Tuning a minibinder against a bacterial recombination protein

The surface our binder covers is mostly helical and rich in alanine, with nonpolar patches and scattered charges. It belongs to a DNA integration/recombination/inversion protein from Acetobacteraceae, possibly to just one of its domains. Nothing here is measured at the bench: the structures and all effects on binding are computed predictions.

The target sequence is: MVGPKWDEEHDASENGLIEAPSAVLRVAAALPTGVIPSTVSAQEIADRLAKHAHKARGAYAPETVRAMAKGSAAWFRWCAGRDACGLPTSPDVLAEYVDALAAQGRKVSGIRQAVWAVGALHRATRFPDPATDEAVRLALKRVARAYGSRQRQAAPIVEDDERMILRLAGKSPRELRDVALLLVMRDLLARRSEVVALQVEDLTFARDGTATALIRRSKTDQGGQGKVLWLGPATVARLRAWMSAAAITTGPVFRAVNKAGVPGHQLDAGSVPGILKRLAELAGLDPETISGHSCRVGMAQDLSASGADVARLMEAGRWKSPMMPARYTERQEAARGAVAMFRQRRG

We start from this 88-residue, four-helix binder: MSERLREFLKNPEVRRTLEENEELLEEFLEVYESDLKRGVRLGNGVLERIVTLAFMYGMPPEEILTPRRAAIFEIMMRFMIEEYERSQ

In the starting model, binder helix 3 lies across the target's L49, A69, F76 and A80. Helices 1 and 2 cover the patch around target V27 and L31, while helix 4 reaches from target A42 to the loop at P88. Every substitution we follow is in the binder, and each round begins from the running best, initially this design.

1. We begin with G58->A + F73->Y. G58, in the loop after helix 3, only grazes target R57, and F73 in helix 4 rests on target A42. The pair underperforms badly in silico, with no reliable bound arrangement, and we drop it. Glycine permits backbone angles that alanine resists, and tyrosine's hydroxyl needs a polar partner, so either could be the problem.

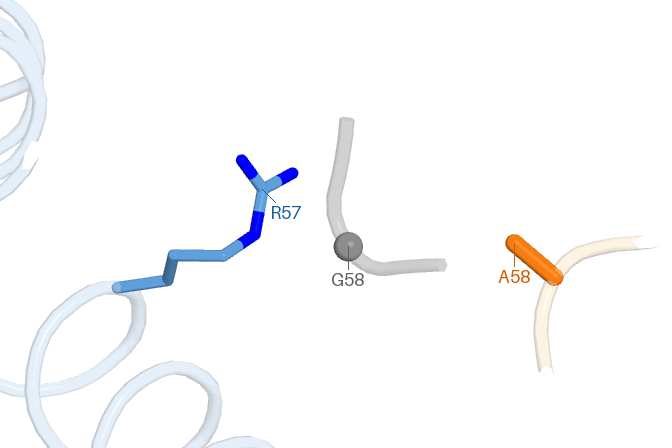
G58->A near target R57, overlaid on the earlier pose, with the old side chain gray, the new one orange and target residues blue. Throughout, dashed lines are the polar contacts of just the one model drawn; a bond that most other predictions lack is treated as absent in the text.

2. Next comes V40->F + F73->M. V40 in helix 3 sits against target A84, and F73 still has its contact with target A42. This variant comes out far behind in the prediction and cannot be placed with confidence. Both replacements are hydrophobic, so shape may be the issue: a ring could crowd valine's spot, and flexible methionine may replace a flat ring poorly.

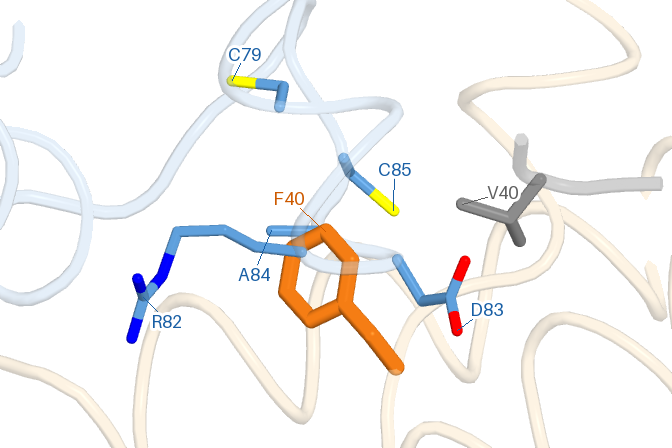
V40->F overlaid on the earlier pose, near target C79, D83, A84 and C85.

3. Now take V14->W + R49->Y. V14 in helix 2 leans on target L31, while R49 in helix 3 makes no lasting contact with the target. In silico the result underperforms by a wide margin, and its docking is uncertain. Tryptophan may be too large for the space beside L31, although losing the charge at position 49 could also disturb the binder itself.

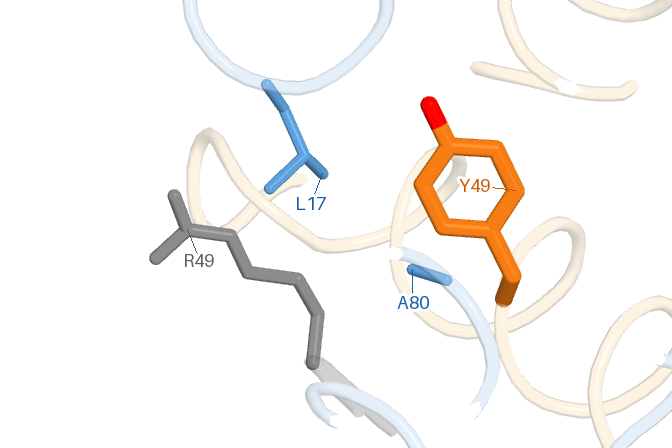
R49->Y overlaid on the earlier pose, with target L17 and A80.

4. This round combines D35->R + L47->N. The loop residue D35 hydrogen-bonds to the backbone of target A23 and touches V24; L47 in helix 3 nestles against target F76 and L87. The prediction puts the variant far behind, without a dependable pose. Arginine cannot accept a hydrogen bond as aspartate does, and asparagine brings a polar amide to an oily patch. Either could be costly.

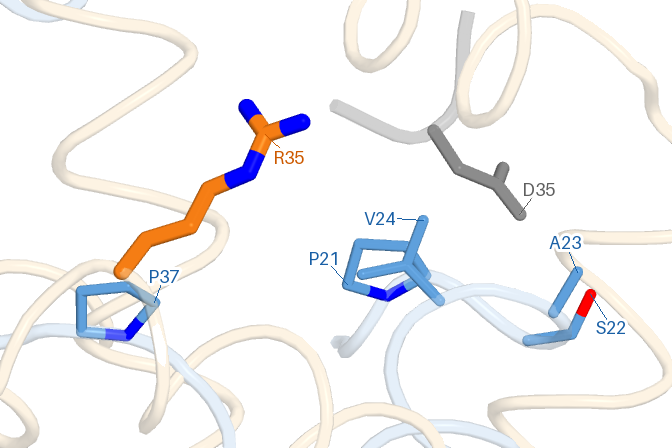
D35->R overlaid on the earlier pose, beside target S22, A23 and V24.

5. Consider E27->Q + E74->Y. E27 in helix 2 forms a salt bridge with target R26 and touches A23. E74 in helix 4 lies against target A42 and hydrogen-bonds to its backbone. Together the substitutions underperform severely in silico, and no convincing complex emerges. Glutamine gives up the charge that pairs with R26, and tyrosine may not reproduce the backbone bond. We still have our starting design.

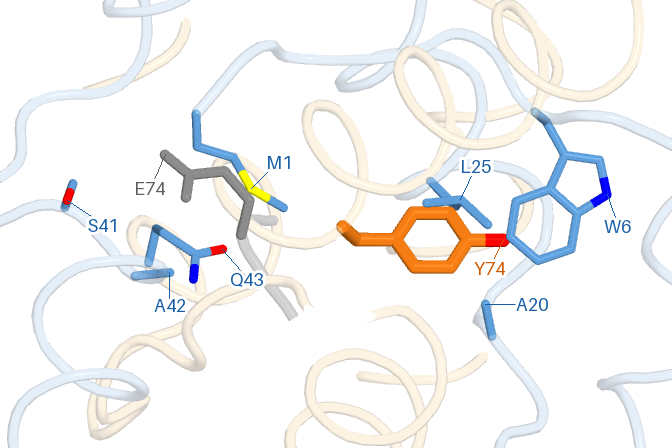
E74->Y overlaid on the earlier pose, near target S41, A42 and Q43.

6. We turn to P61->S + R78->N. P61, in the loop between helices 3 and 4, contacts target D47 and A50, and R78 in helix 4 lies against target I36. This design comes out ahead in the prediction and becomes the running best. S61 sits against target A46 and D47 and hydrogen-bonds to D47, while N78 only brushes target P37, S38 and T39. Elsewhere, binder R69 moves its salt bridge from target E14 to D7, and F73 gains target I45. Binder I72 loosens its hold on target I18, and M77 leaves A42. Serine's hydroxyl offers the aspartate a donor that proline lacks, which plausibly helps, but we cannot separate that from the substitution at 78.

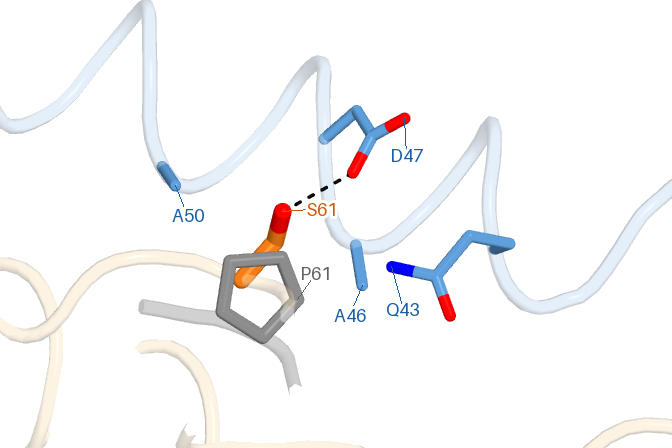
P61->S beside target Q43, A46, D47 and A50.

7. With S61 and N78 carried forward, we try N11->D + R38->M. The loop residue N11 just skims target V35, and R38 in helix 3 is only loosely near target E19 and A20. Against the running best, the variant underperforms heavily in silico, with no trustworthy placement. Such faint contacts do not explain the loss, though both substitutions make the binder more negative, which might matter near E19.

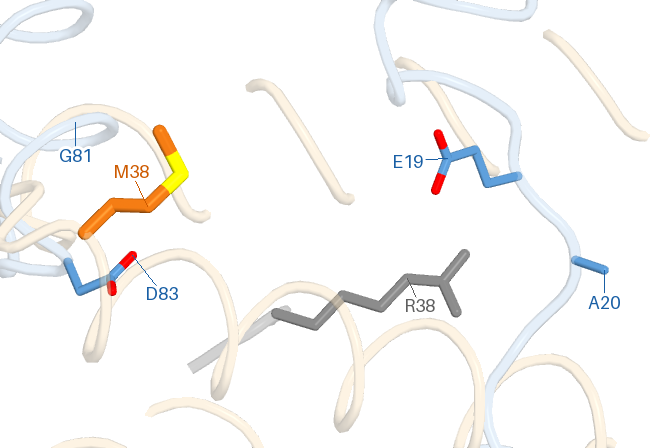
R38->M overlaid on the earlier pose, with target E19, A20 and D83.

8. Here we have E13->M + R69->T. E13 in helix 2 has only glancing contact with target L31, P32 and V35. R69 in helix 4 lies on target W6 and pairs with D7. The pair finishes far behind in the prediction, its binding mode unresolved. Threonine is short and uncharged, so it cannot keep that salt bridge, and methionine evidently does not compensate.

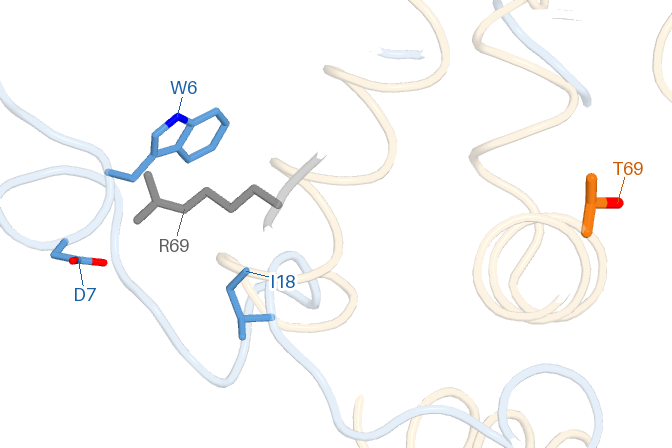
R69->T overlaid on the earlier pose, near target W6, D7 and I18.

9. The substitutions are now F28->M + L53->I. F28 in helix 2 covers target V24 and V27, and L53 in helix 3 meets target W6. In silico this variant greatly underperforms, and the model cannot settle on a complex. Hydrophobic character is preserved, so the likelier causes are the missing aromatic ring or isoleucine's branching near the backbone, which suits a helix less well.

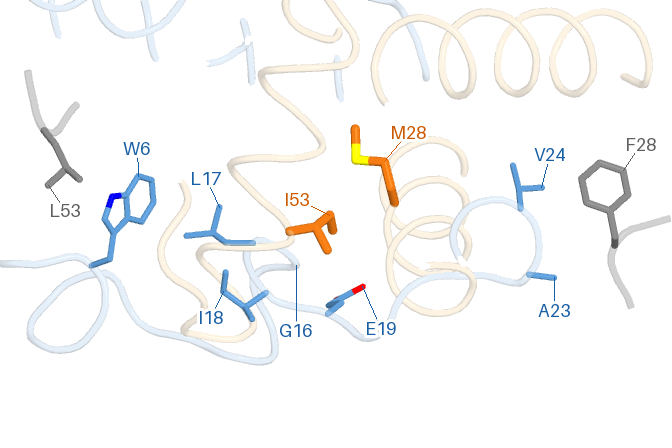
F28->M + L53->I overlaid on the earlier pose, with target W6, L17, A23 and V24.

10. We look at S61->W + Y84->H. S61 has its contacts with target A46 and D47, including the hydrogen bond, and Y84 in helix 4 lies along target C85, P88 and T89. The variant lands far behind in the prediction, with no secure pose. Tryptophan probably overfills a site that accommodates serine and proline, while histidine offers the target's loop a smaller, more polar ring.

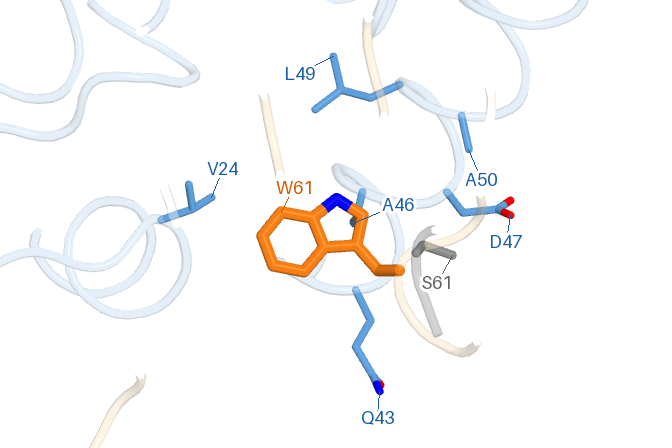
S61->W near target Q43, A46, D47 and A50.

11. Then comes R38->L + N78->G. R38 lies at the fringe of target E19 and A20, and N78 at the fringe of target P37 through T39. These underperform sharply in silico, leaving the binder's position in doubt. The contacts offer little explanation, but glycine may weaken helix 4. Both replacements of R38 remove its charge, though neither is tested alone.

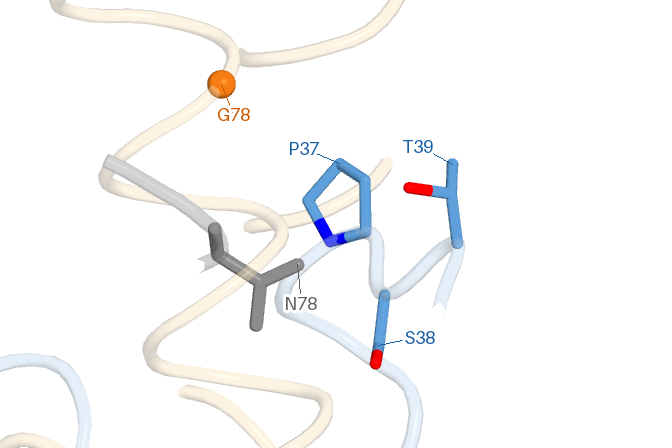
N78->G overlaid on the earlier pose, beside target P37, S38 and T39.

12. Our next pair is V40->R + N44->L, both in helix 3. V40 contacts target D83 and A84. N44 fits against target F76, C79 and A80 and hydrogen-bonds to the backbone of A84 and G86. The prediction leaves this design far behind and yields no credible docking. Leucine's side chain cannot make those hydrogen bonds. Arginine could in principle pair with D83, but like the earlier phenylalanine it may be too big for position 40.

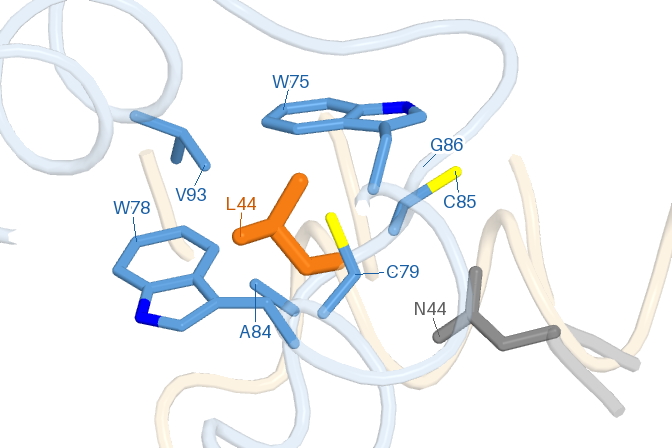
N44->L overlaid on the earlier pose, near target C79, A84, C85 and G86.

13. We move to Y57->G + N78->R. Y57, at the end of helix 3, rests on target G3 and P4, while N78 lightly touches the stretch around target S38. The combination underperforms dramatically in silico, and its pose is unreliable. Glycine removes the whole ring and loosens the helix end. Arginine is already present at 78 in the starting design, which makes position 57 the stronger suspect, without proving it.

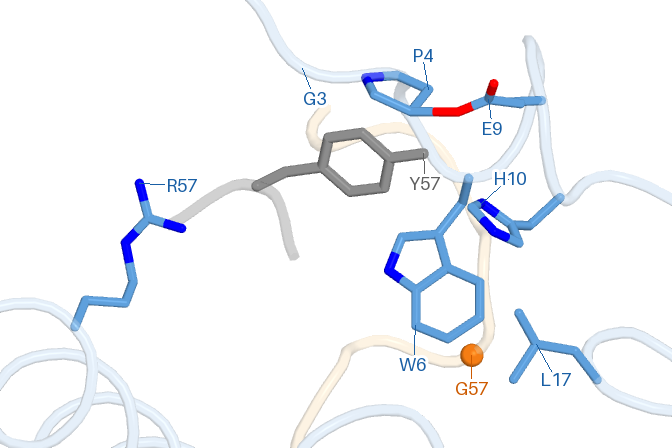
Y57->G overlaid on the earlier pose, with target G3, P4 and W6.

14. Now for L47->R + I72->H. L47 is seated on target F76 and L87, and I72 in helix 4 makes only slight contact with target I18. This one comes out far behind in the prediction, with no well-defined complex. Like asparagine before it, arginine puts a polar group against a hydrophobic patch, a likely penalty, although histidine may contribute.

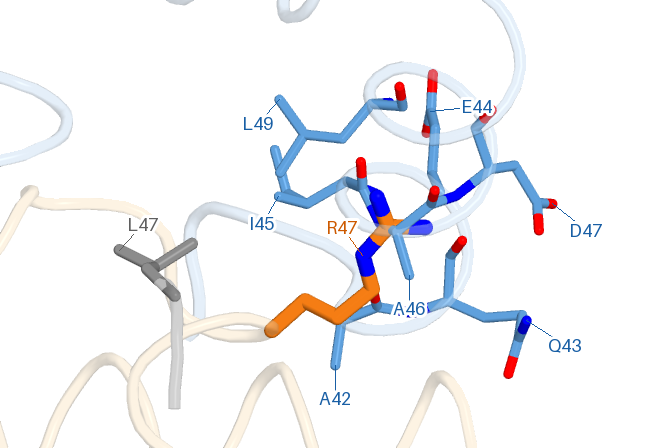
L47->R overlaid on the earlier pose, with target A42, I45, A46 and L49.

15. Take V14->I + Y32->K, both in helix 2. V14 touches target L31, and Y32 covers target V24. In silico the pair underperforms by a long way, and the binder finds no clear seat. Lysine trades a broad ring for a flexible, charged chain beside a valine, a plausible mismatch. Position 14 may also dislike extra bulk, whether from isoleucine or tryptophan.

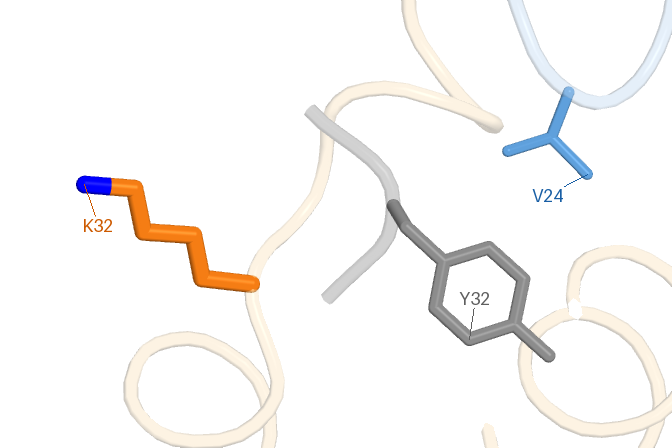
Y32->K overlaid on the earlier pose, next to target V24.

16. Here the substitutions are N21->I + E85->R. Neither N21 in helix 2 nor E85 in helix 4 holds a consistent contact with the target. The design outperforms the running best by a large margin in silico, and we keep both. The pose shifts, and R85 now lies against target L31, while I21 still makes no stable contact. Binder T17 leaves target L31, L24 leaves V27, and E27 loses its salt bridge with R26. Arginine's long aliphatic stem may suit the leucine, and isoleucine may firm up the binder's own packing, but these contacts do not fully explain the gain or tell us which substitution supplies it.

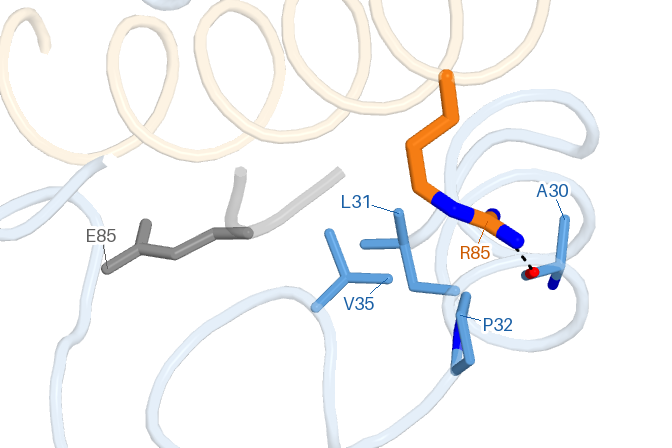
E85->R near target A30, L31, P32 and V35, with the old binder overlaid on the new pose.

The best design overall carries N21->I + P61->S + R78->N + E85->R. It comes out far ahead of the start in the prediction, with a confidently modelled interface.

Its sequence is: MSERLREFLKNPEVRRTLEEIEELLEEFLEVYESDLKRGVRLGNGVLERIVTLAFMYGMPSEEILTPRRAAIFEIMMNFMIEEYRRSQ

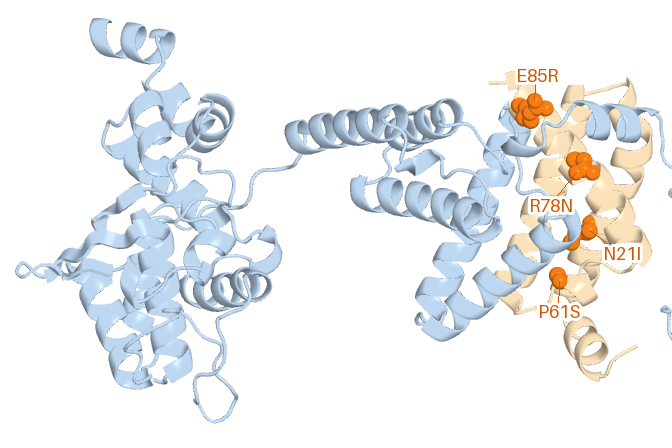
The whole final complex, with the target pale blue, the binder pale orange and side chains that differ from the start as orange spheres.

So what does this target want? The predictions favor an interface carried by binder helices 3 and 4 and their connecting loop. Helix 3 supplies hydrophobic side chains: compact V40 on target A84, L47 on F76 and L87, V51 on S72 and F76, and F55 and M56 around A69. Among them sit specific polar partners. Binder R41 pairs with target D83 and E48 with R77, N44 bonds to the backbone of A84 and G86, and the backbone at positions 55 and 56 bonds to target R57.

In the loop, the predictions favor a small donor, S61, facing target D47. Helix 4 then adds nonpolar cover, with F73 and M77 around target A42, M80 on C85, I81 on P88 and F127, and aromatic Y84 along P88 through S90. Long-chained R85 reaches target L31.

Because every round changes two residues, the cautions are inferences. The predictions argue against polar side chains at binder position 47, bulk at 40 or 61, removing the amide at 44, replacing the rings at 73 and 84, and adding glycine to helices. They favor keeping that central fit intact while exploring positions at its edges.